Scientist: The target is a helix-turn-helix domain-containing protein from Nostocales: MKLNSLGYSARPTLDNYSCQEIAQVLQLNFSTVTRWVKRGWLKATRRSARHYQIRRWHLKQFFENPPQSIKKRIAALDTEAINYLLGRKA

The starting nanobody, numbered sequentially along the chain, is: QVQLVESGGGLVQAGDSLRLSCAASGRTRILYAMAWFRQAPGKEREFVAAINWNDGTTYYADSVRGRFTISKDNAKNTVNLRMNSLKSEDTAIYYCAAHLLPARRSVSRPDEYDYWGQGTQVTVSS

Modelled complex:
């Protein structure tokens, strides 16, 4: 069932995201997110030359165990935006 | 994390104009787009209009194109729907909706939207 508790059809929790979608929700440049993928920090499936599909599970692993070089940057990200991407409800 | 509240509904006569407003509050800085949908009794919820925050691009259902105008006020995080030349078939509950991601299929699909308001009734009598 796709309806929320109010009886309206709301967007379901997504299983995967594009780099652009992640950048939009986190309010980052697209290039920042693609760099995470290209450096192998954020696991992704390549769909084309510049288009990656990132499973929600891999995004979770990345946020929970970020590389040391960006640990402070990840810790400063908007927690509610991360929760949205991960399908975590308050 | 975002709340939407519609206002401006009411009873009007055919040919009249009416302006709906939708106020967004909470973590509105991450909104991508807002839209209006409507639902008449016994019918499925149908798309009316949408507007993207970043470039102001607007979308309209064919049944309202030329009569309705969607606009935004970034300073107030509000979206307005100006409805001109109202017809009896415009009678419905009007819902405001918002989403954080670009549409994957279509802006006209309700399952593209993360947040919904409570609705405001518009009734157009002959």
């Amino acid at each position: 069932m796709k309806l929320n508790s109010l009886g309206y059809s709301a967007r379901p929790t997504l299983d995967n995201y594009s780099c652009q979608e992640i950048a939009q929700v986190l309010q980052l440049n697209f290039s920042t997110v693609t760099r995470w993928v290209k450096r192998g920090w954020l696991k992704a499936t390549r769909r084309s030359a510049r288009h990656y599909q990132i499973r929600r599970w891999h995004l979770k692993q990345f946020f929970e165990n970020p590389p040391q070089s960006i640990k402070k940057r990840i810790a400063a990200l908007d927690t509610e935006a991360i929760n949205y991407l991960l399908g975590r409800k308050a | 994390q975002v709340q939407l509240v519609e206002s401006g509904g009411g009873l009007v006569q055919a040919g009249d104009s009416l302006r709906l407003s939708c106020a967004a509050s909470g973590r509105t800085r991450i909104l991508y787009a807002m839209a209006w949908f409507r639902q008449a009794p016994g019918k499925e919820r149908e798309f009316v209009a949408a507007i993207n925050w970043n470039d102001g691009t607007t979308y309209y259902a064919d049944s309202v194109r030329g009569r309705f105008t969607i606009s935004k006020d970034n300073a107030k995080n509000t979206v307005n729907l100006r409805m001109n030349s109202l017809k009896s078939e415009d009678t419905a509950i009007y819902y405001c909706a918002a989403h954080l991601l670009p549409a994957r299929r279509s802006v006209s699909r309700p399952d593209e939207y993360d947040y919904w308001g409570q609705g405001t009734q518009v009734t157009v009598s002959s």

Colleague: Nothing here is measured in a lab; every structure is computed, and each effect is called from the predicted interface.

Scientist: Would a mutant with I30V, L31I and Y32W in CDR1 outcompete the starting design, our baseline?

Colleague: No, it is predicted to lose. In the baseline, Ile30 rests against the target's Gln27 and Tyr32 against its Gln24, which Leu31 only grazes. The mutant has no reliable placement on the target. Reshaping these side chains may spoil the fit, but no single mutation can be blamed.

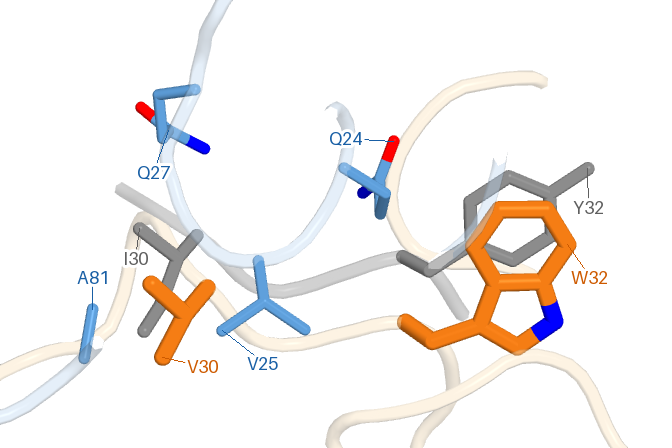
I30V and Y32W near the target's Gln24, Val25 and Gln27, with old side chains gray, new ones orange and target residues blue. Each close-up shows one of several predicted models, with close polar atoms joined by dashes; the discussion ignores those that don't recur across predictions.

Scientist: Does L101D, in CDR3, improve binding, or is it a liability?

Colleague: It's a predicted liability. Leu101 nestles among the target's Arg11, Tyr17, Glu21, Val25 and Tyr84, and with aspartate the model finds no dependable pose. Putting a charge into that partly greasy patch, beside an acidic residue, is probably costly.

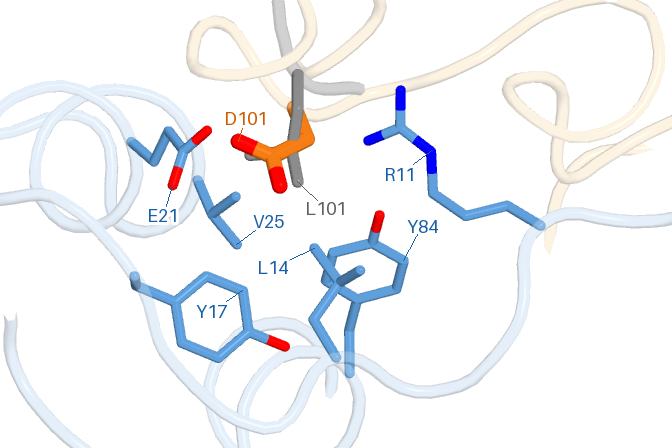
L101D, overlaid on the baseline pose, among the target's Tyr17, Glu21, Val25 and Tyr84.

Scientist: What does D111E, also in CDR3, do for target engagement?

Colleague: It probably weakens it. Asp111 only brushes the target's Ser9, Arg11 and Pro12, and glutamate keeps its charge, yet the docking becomes uncertain. Such light contacts don't explain the loss.

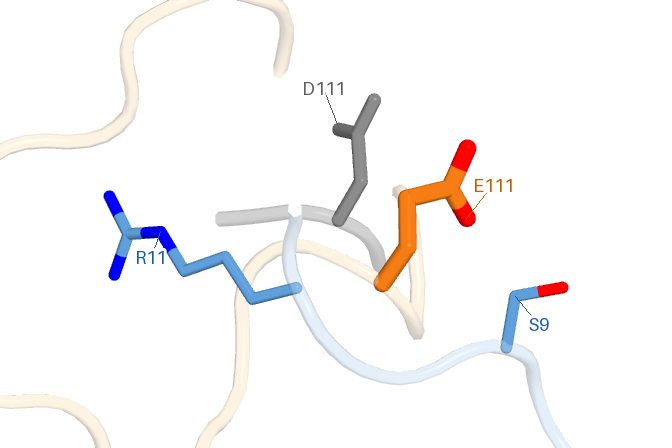
D111E beside the target's Ser9 and Arg11.

Scientist: Does combining D55G in CDR2 with A103I and D111S in CDR3 tighten or loosen the modelled complex?

Colleague: It loosens it. Neither Asp55 nor Ala103 steadily touches the target, and Asp111 is marginal, but the mutant has no trustworthy pose. The contacts offer no explanation; altered loop shape is one possibility.

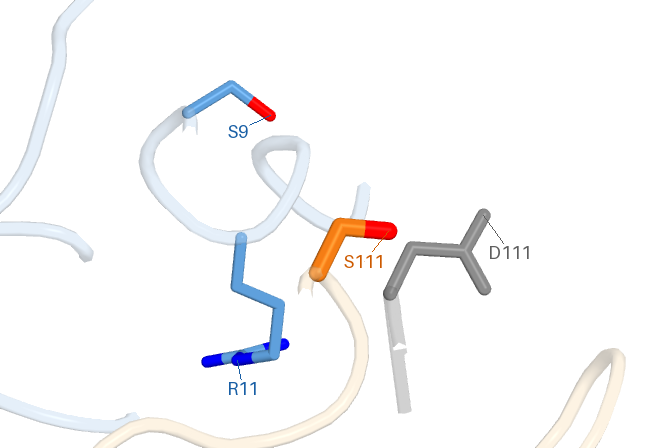
D111S near the target's Ser9 and Arg11.

Scientist: Do L101H, D111H and E112Q together compromise binding relative to the baseline?

Colleague: Yes, in the prediction they do, and the pose is left unresolved. Histidine brings a polar ring to Leu101's snug site, while glutamine cannot reproduce Glu112's salt bridge to the target's Arg11. Either could matter, as could replacing Asp111.

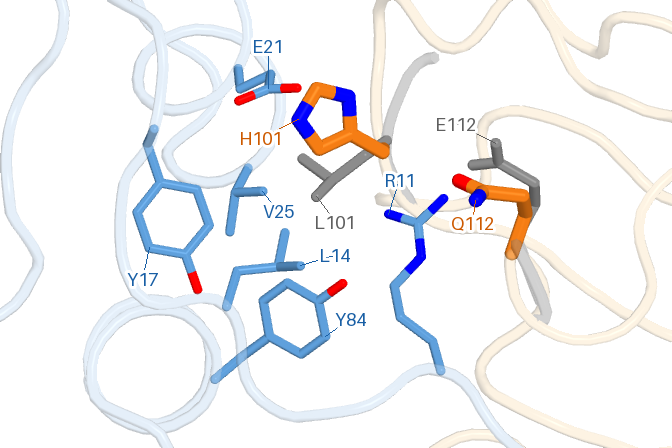
L101H and E112Q, overlaid on the baseline pose, with the target's Arg11, Glu21 and Tyr84.

Scientist: Should the CDR3 combination P102Q, R104S and P110R be avoided?

Colleague: Yes, predicted binding drops. Arg104 lies against the target's Leu14, hydrogen bonds to its Asn16 backbone and forms a salt bridge with its Glu21. Serine lacks that reach and charge. The prolines make little or no contact but may stiffen the loop, so the mutant's uncertain placement has several possible causes.

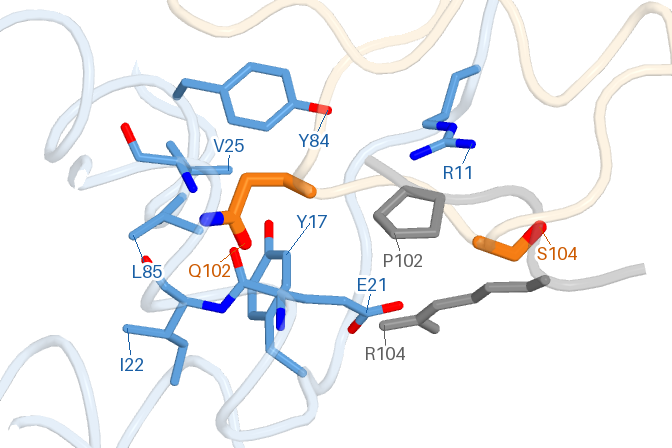
P102Q and R104S, overlaid on the baseline pose, near the target's Arg11, Tyr17 and Glu21.

Scientist: Would the L101F mutant outcompete the baseline?

Colleague: No, it would be expected to lose. Phenylalanine is hydrophobic too, yet gives no convincing pose where leucine fits between the target's Tyr17, Val25 and Tyr84. Taken with the aspartate result, this suggests the site selects for shape as well as greasiness.

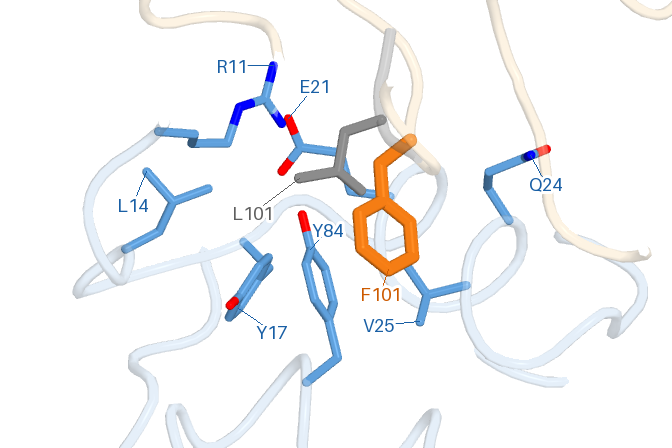
L101F, overlaid on the baseline pose, among the target's Tyr17, Glu21, Val25 and Tyr84.

Scientist: Are I30F, L100W and R104S together an improvement or a liability?

Colleague: A liability, according to the model, which cannot settle on a pose. Ile30 sits against the target's Gln27 and Leu100, in CDR3, against its Tyr84. Large rings might crowd both places, but the mutant also gives up Arg104's salt bridge, so the causes are entangled.

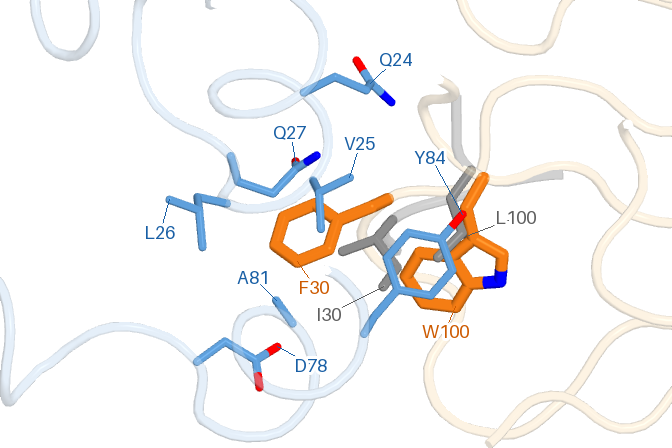
I30F and L100W, overlaid on the baseline pose, near the target's Val25, Gln27 and Tyr84.

Scientist: What is the predicted consequence of E112Y in CDR3?

Colleague: Probably weaker engagement. Glu112 holds the target's Arg11 through both a salt bridge and a backbone hydrogen bond. Tyrosine is bulkier and uncharged, and no clear pose emerges, which suggests the charge pairing matters.

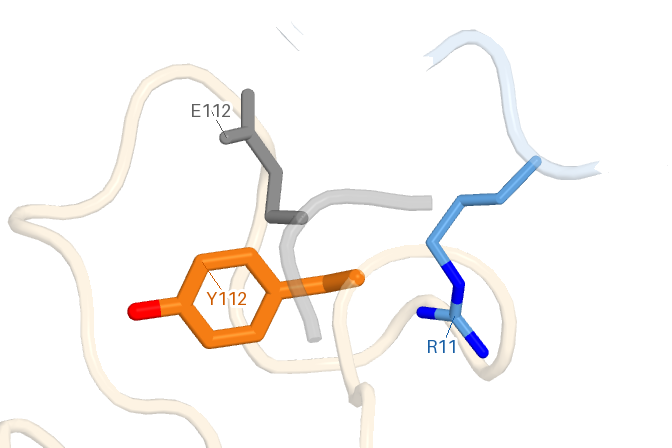
E112Y beside the target's Arg11.

Scientist: In the model, does D114W in CDR3 tighten or loosen the complex?

Colleague: It loosens it. Asp114 tucks against the target's Arg11 and Tyr84 and hydrogen bonds to that tyrosine. With tryptophan the arrangement is in doubt, presumably because a large ring cannot stand in for a compact hydrogen bond acceptor.

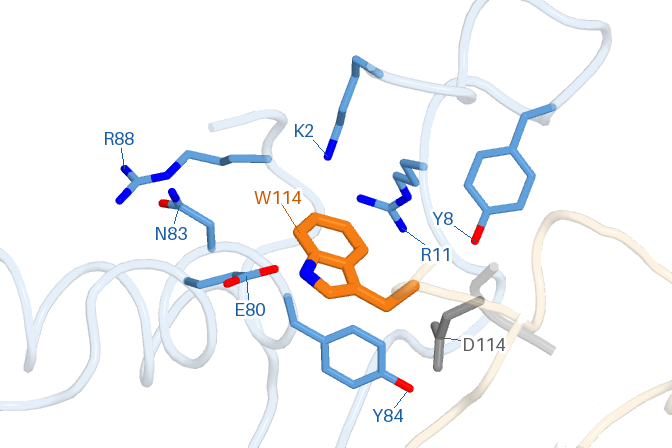
D114W with target residues including Arg11, Glu80 and Tyr84.

Scientist: Does L100I compromise binding?

Colleague: No, it is predicted to roughly match the baseline. Isoleucine keeps leucine's contact with the target's Tyr84 and also reaches its Val25, while the backbone of the binder's Gln1 gains a hydrogen bond to the target's Glu80. A similar-sized aliphatic side chain seems tolerated, but the added contacts bring no clear benefit, so Leu100 stays.

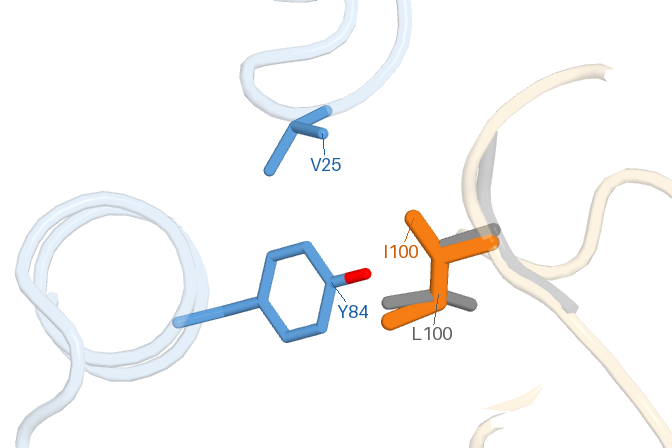
L100I next to the target's Val25 and Tyr84.

Scientist: Should a mutant with R27N in CDR1 plus A103P and Y113V in CDR3 be avoided?

Colleague: No, it greatly boosts predicted binding and becomes the new baseline. Arg27 forms salt bridges with the target's Asp78 and Glu80, whereas Asn27 hydrogen bonds to them. Pro103, like alanine, makes no steady contact, though it may stiffen the loop. Val113 only skims the target's Ala10 and Arg11, without Tyr113's backbone hydrogen bond to that arginine.

Elsewhere, Gln1 gains a backbone hydrogen bond to the target's Glu80 and Pro102 settles against its Gln24. Leu101 loses its contact with the target's Arg11, as does Glu112's backbone. These trades don't obviously explain so large a gain, and no one mutation can take the credit.

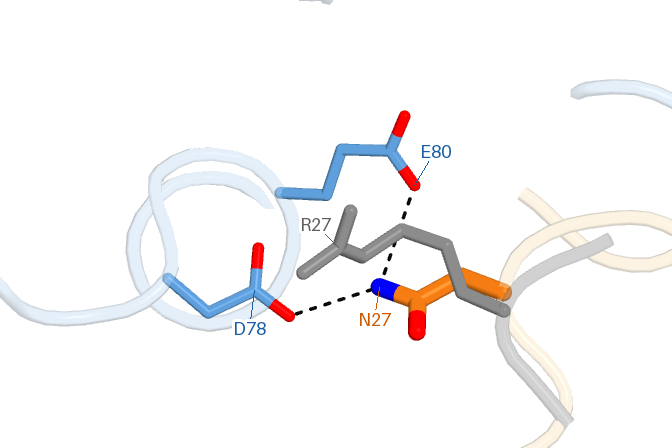
R27N beside the target's Asp78 and Glu80.

Scientist: Would adding R29D in CDR1, with S106G and D111S in CDR3, outcompete this new baseline?

Colleague: No, it is predicted to lose heavily, with no credible pose. Arg29 forms a salt bridge with the target's Asp78, so aspartate would turn attraction into repulsion. That is a plausible cause, though removing the non-contacting Ser106 or the peripheral Asp111 may contribute.

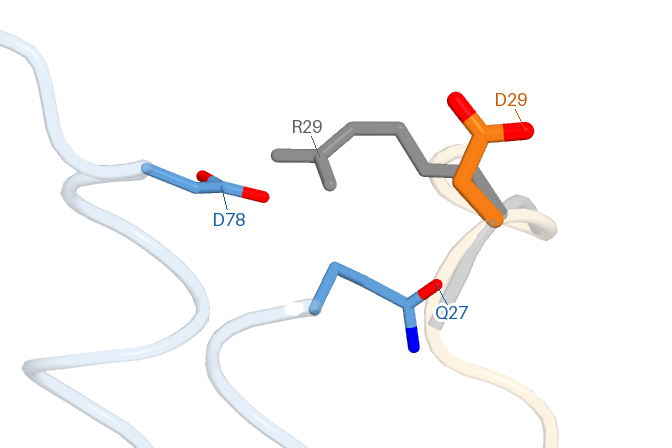
R29D, overlaid on the baseline pose, near the target's Gln27 and Asp78.

Scientist: Does H99R in CDR3 improve binding, or is it a liability?

Colleague: It improves predicted binding and is carried into the baseline. Neither histidine nor arginine steadily touches the target here, and the only contact change is that Leu101 leaves the target's Val25. The benefit may be indirect, perhaps through loop conformation, but the contacts don't account for it.

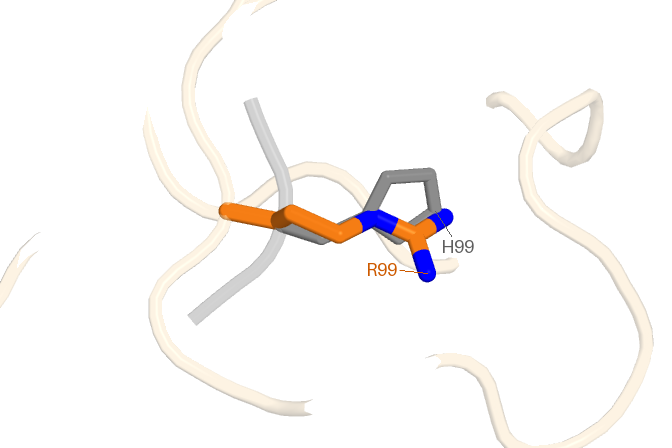
H99R, with no target residue close enough to be drawn.

Scientist: What would R29Y do for target engagement?

Colleague: Probably weaken it a great deal. Arg29 both leans on the target's Asp78 and pairs with its charge. Tyrosine offers bulk without positive charge, and the model no longer places the nanobody with confidence. This lone mutation suggests that the salt bridge is important.

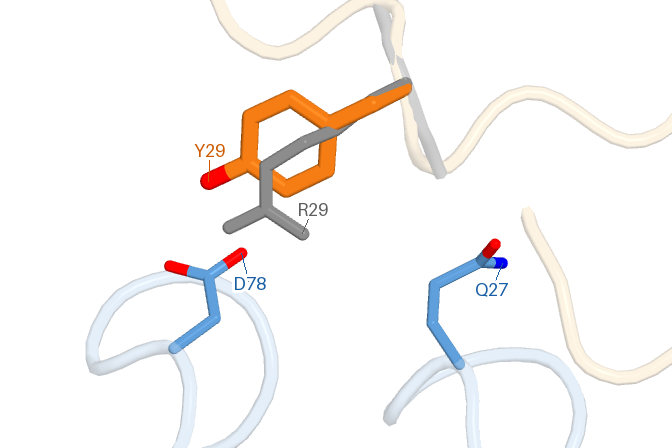
R29Y, overlaid on the baseline pose, near the target's Gln27 and Asp78.

Scientist: Do R29L, P102V and R104P tighten or loosen the modelled complex?

Colleague: They loosen it sharply, leaving no well-defined pose. Leucine cannot pair with the target's Asp78. Proline cannot replace Arg104's bonds to the target's Glu21 and Asn16 backbone, though it would remove a like charge near its Arg11. Pro102 only brushes the target's Glu21 and Gln24. Losing both salt bridges is a likely cause, but the effects can't be separated.

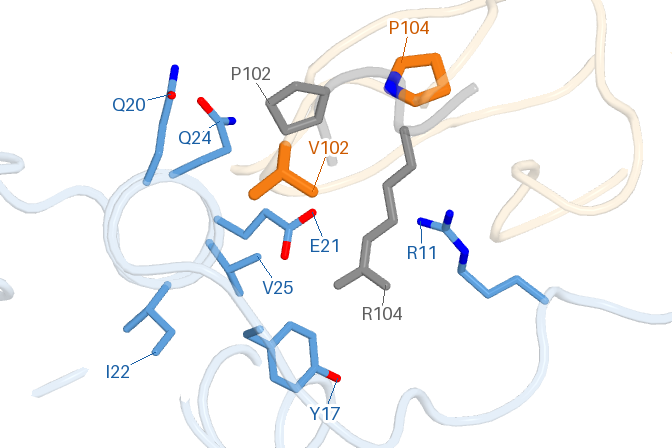
P102V and R104P, overlaid on the baseline pose, near the target's Arg11, Glu21 and Gln24.

Scientist: Which design is best overall?

Colleague: The one carrying R27N, H99R, A103P and Y113V, which has a confidently modelled interface and is predicted to bind far better than the start: QVQLVESGGGLVQAGDSLRLSCAASGNTRILYAMAWFRQAPGKEREFVAAINWNDGTTYYADSVRGRFTISKDNAKNTVNLRMNSLKSEDTAIYYCAARLLPPRRSVSRPDEVDYWGQGTQVTVSS

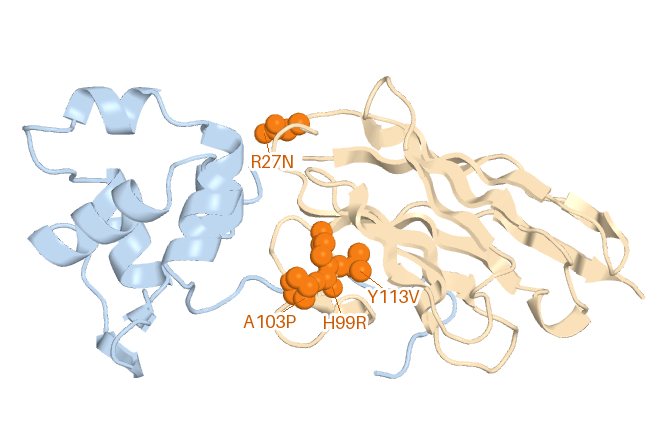
The whole final complex, with the target pale blue, the binder pale orange and side chains that differ from the start as orange spheres.

Scientist: So what does this target want from a binder?

Colleague: The predictions favor complementary charges around a compact hydrophobic centre. Arg29 pairs with the target's Asp78 and Arg104 with its Glu21, although position 104 only changes alongside other mutations. The acidic Glu112 and Asp114 hold the target's Arg11, which in the final model also bonds to Val113 backbone to backbone. Leu100, Leu101 and Asp114 gather around the target's Tyr84; position 101 prefers leucine, while 100 also accepts isoleucine.

At the edges, Asn27 hydrogen bonds to the target's Asp78, Tyr32 rests on its Gln24, and Arg45, Pro110 and Trp116 meet its Tyr8. The predictions favor keeping Asn27, Pro103 and Val113 as a set, along with Arg99 and Asp111, though contacts explain little of why. They disfavor removing the charges at 29, 104, 112 and 114, putting aspartate at 101, or placing aromatic rings at 29, 101, 112 or 114.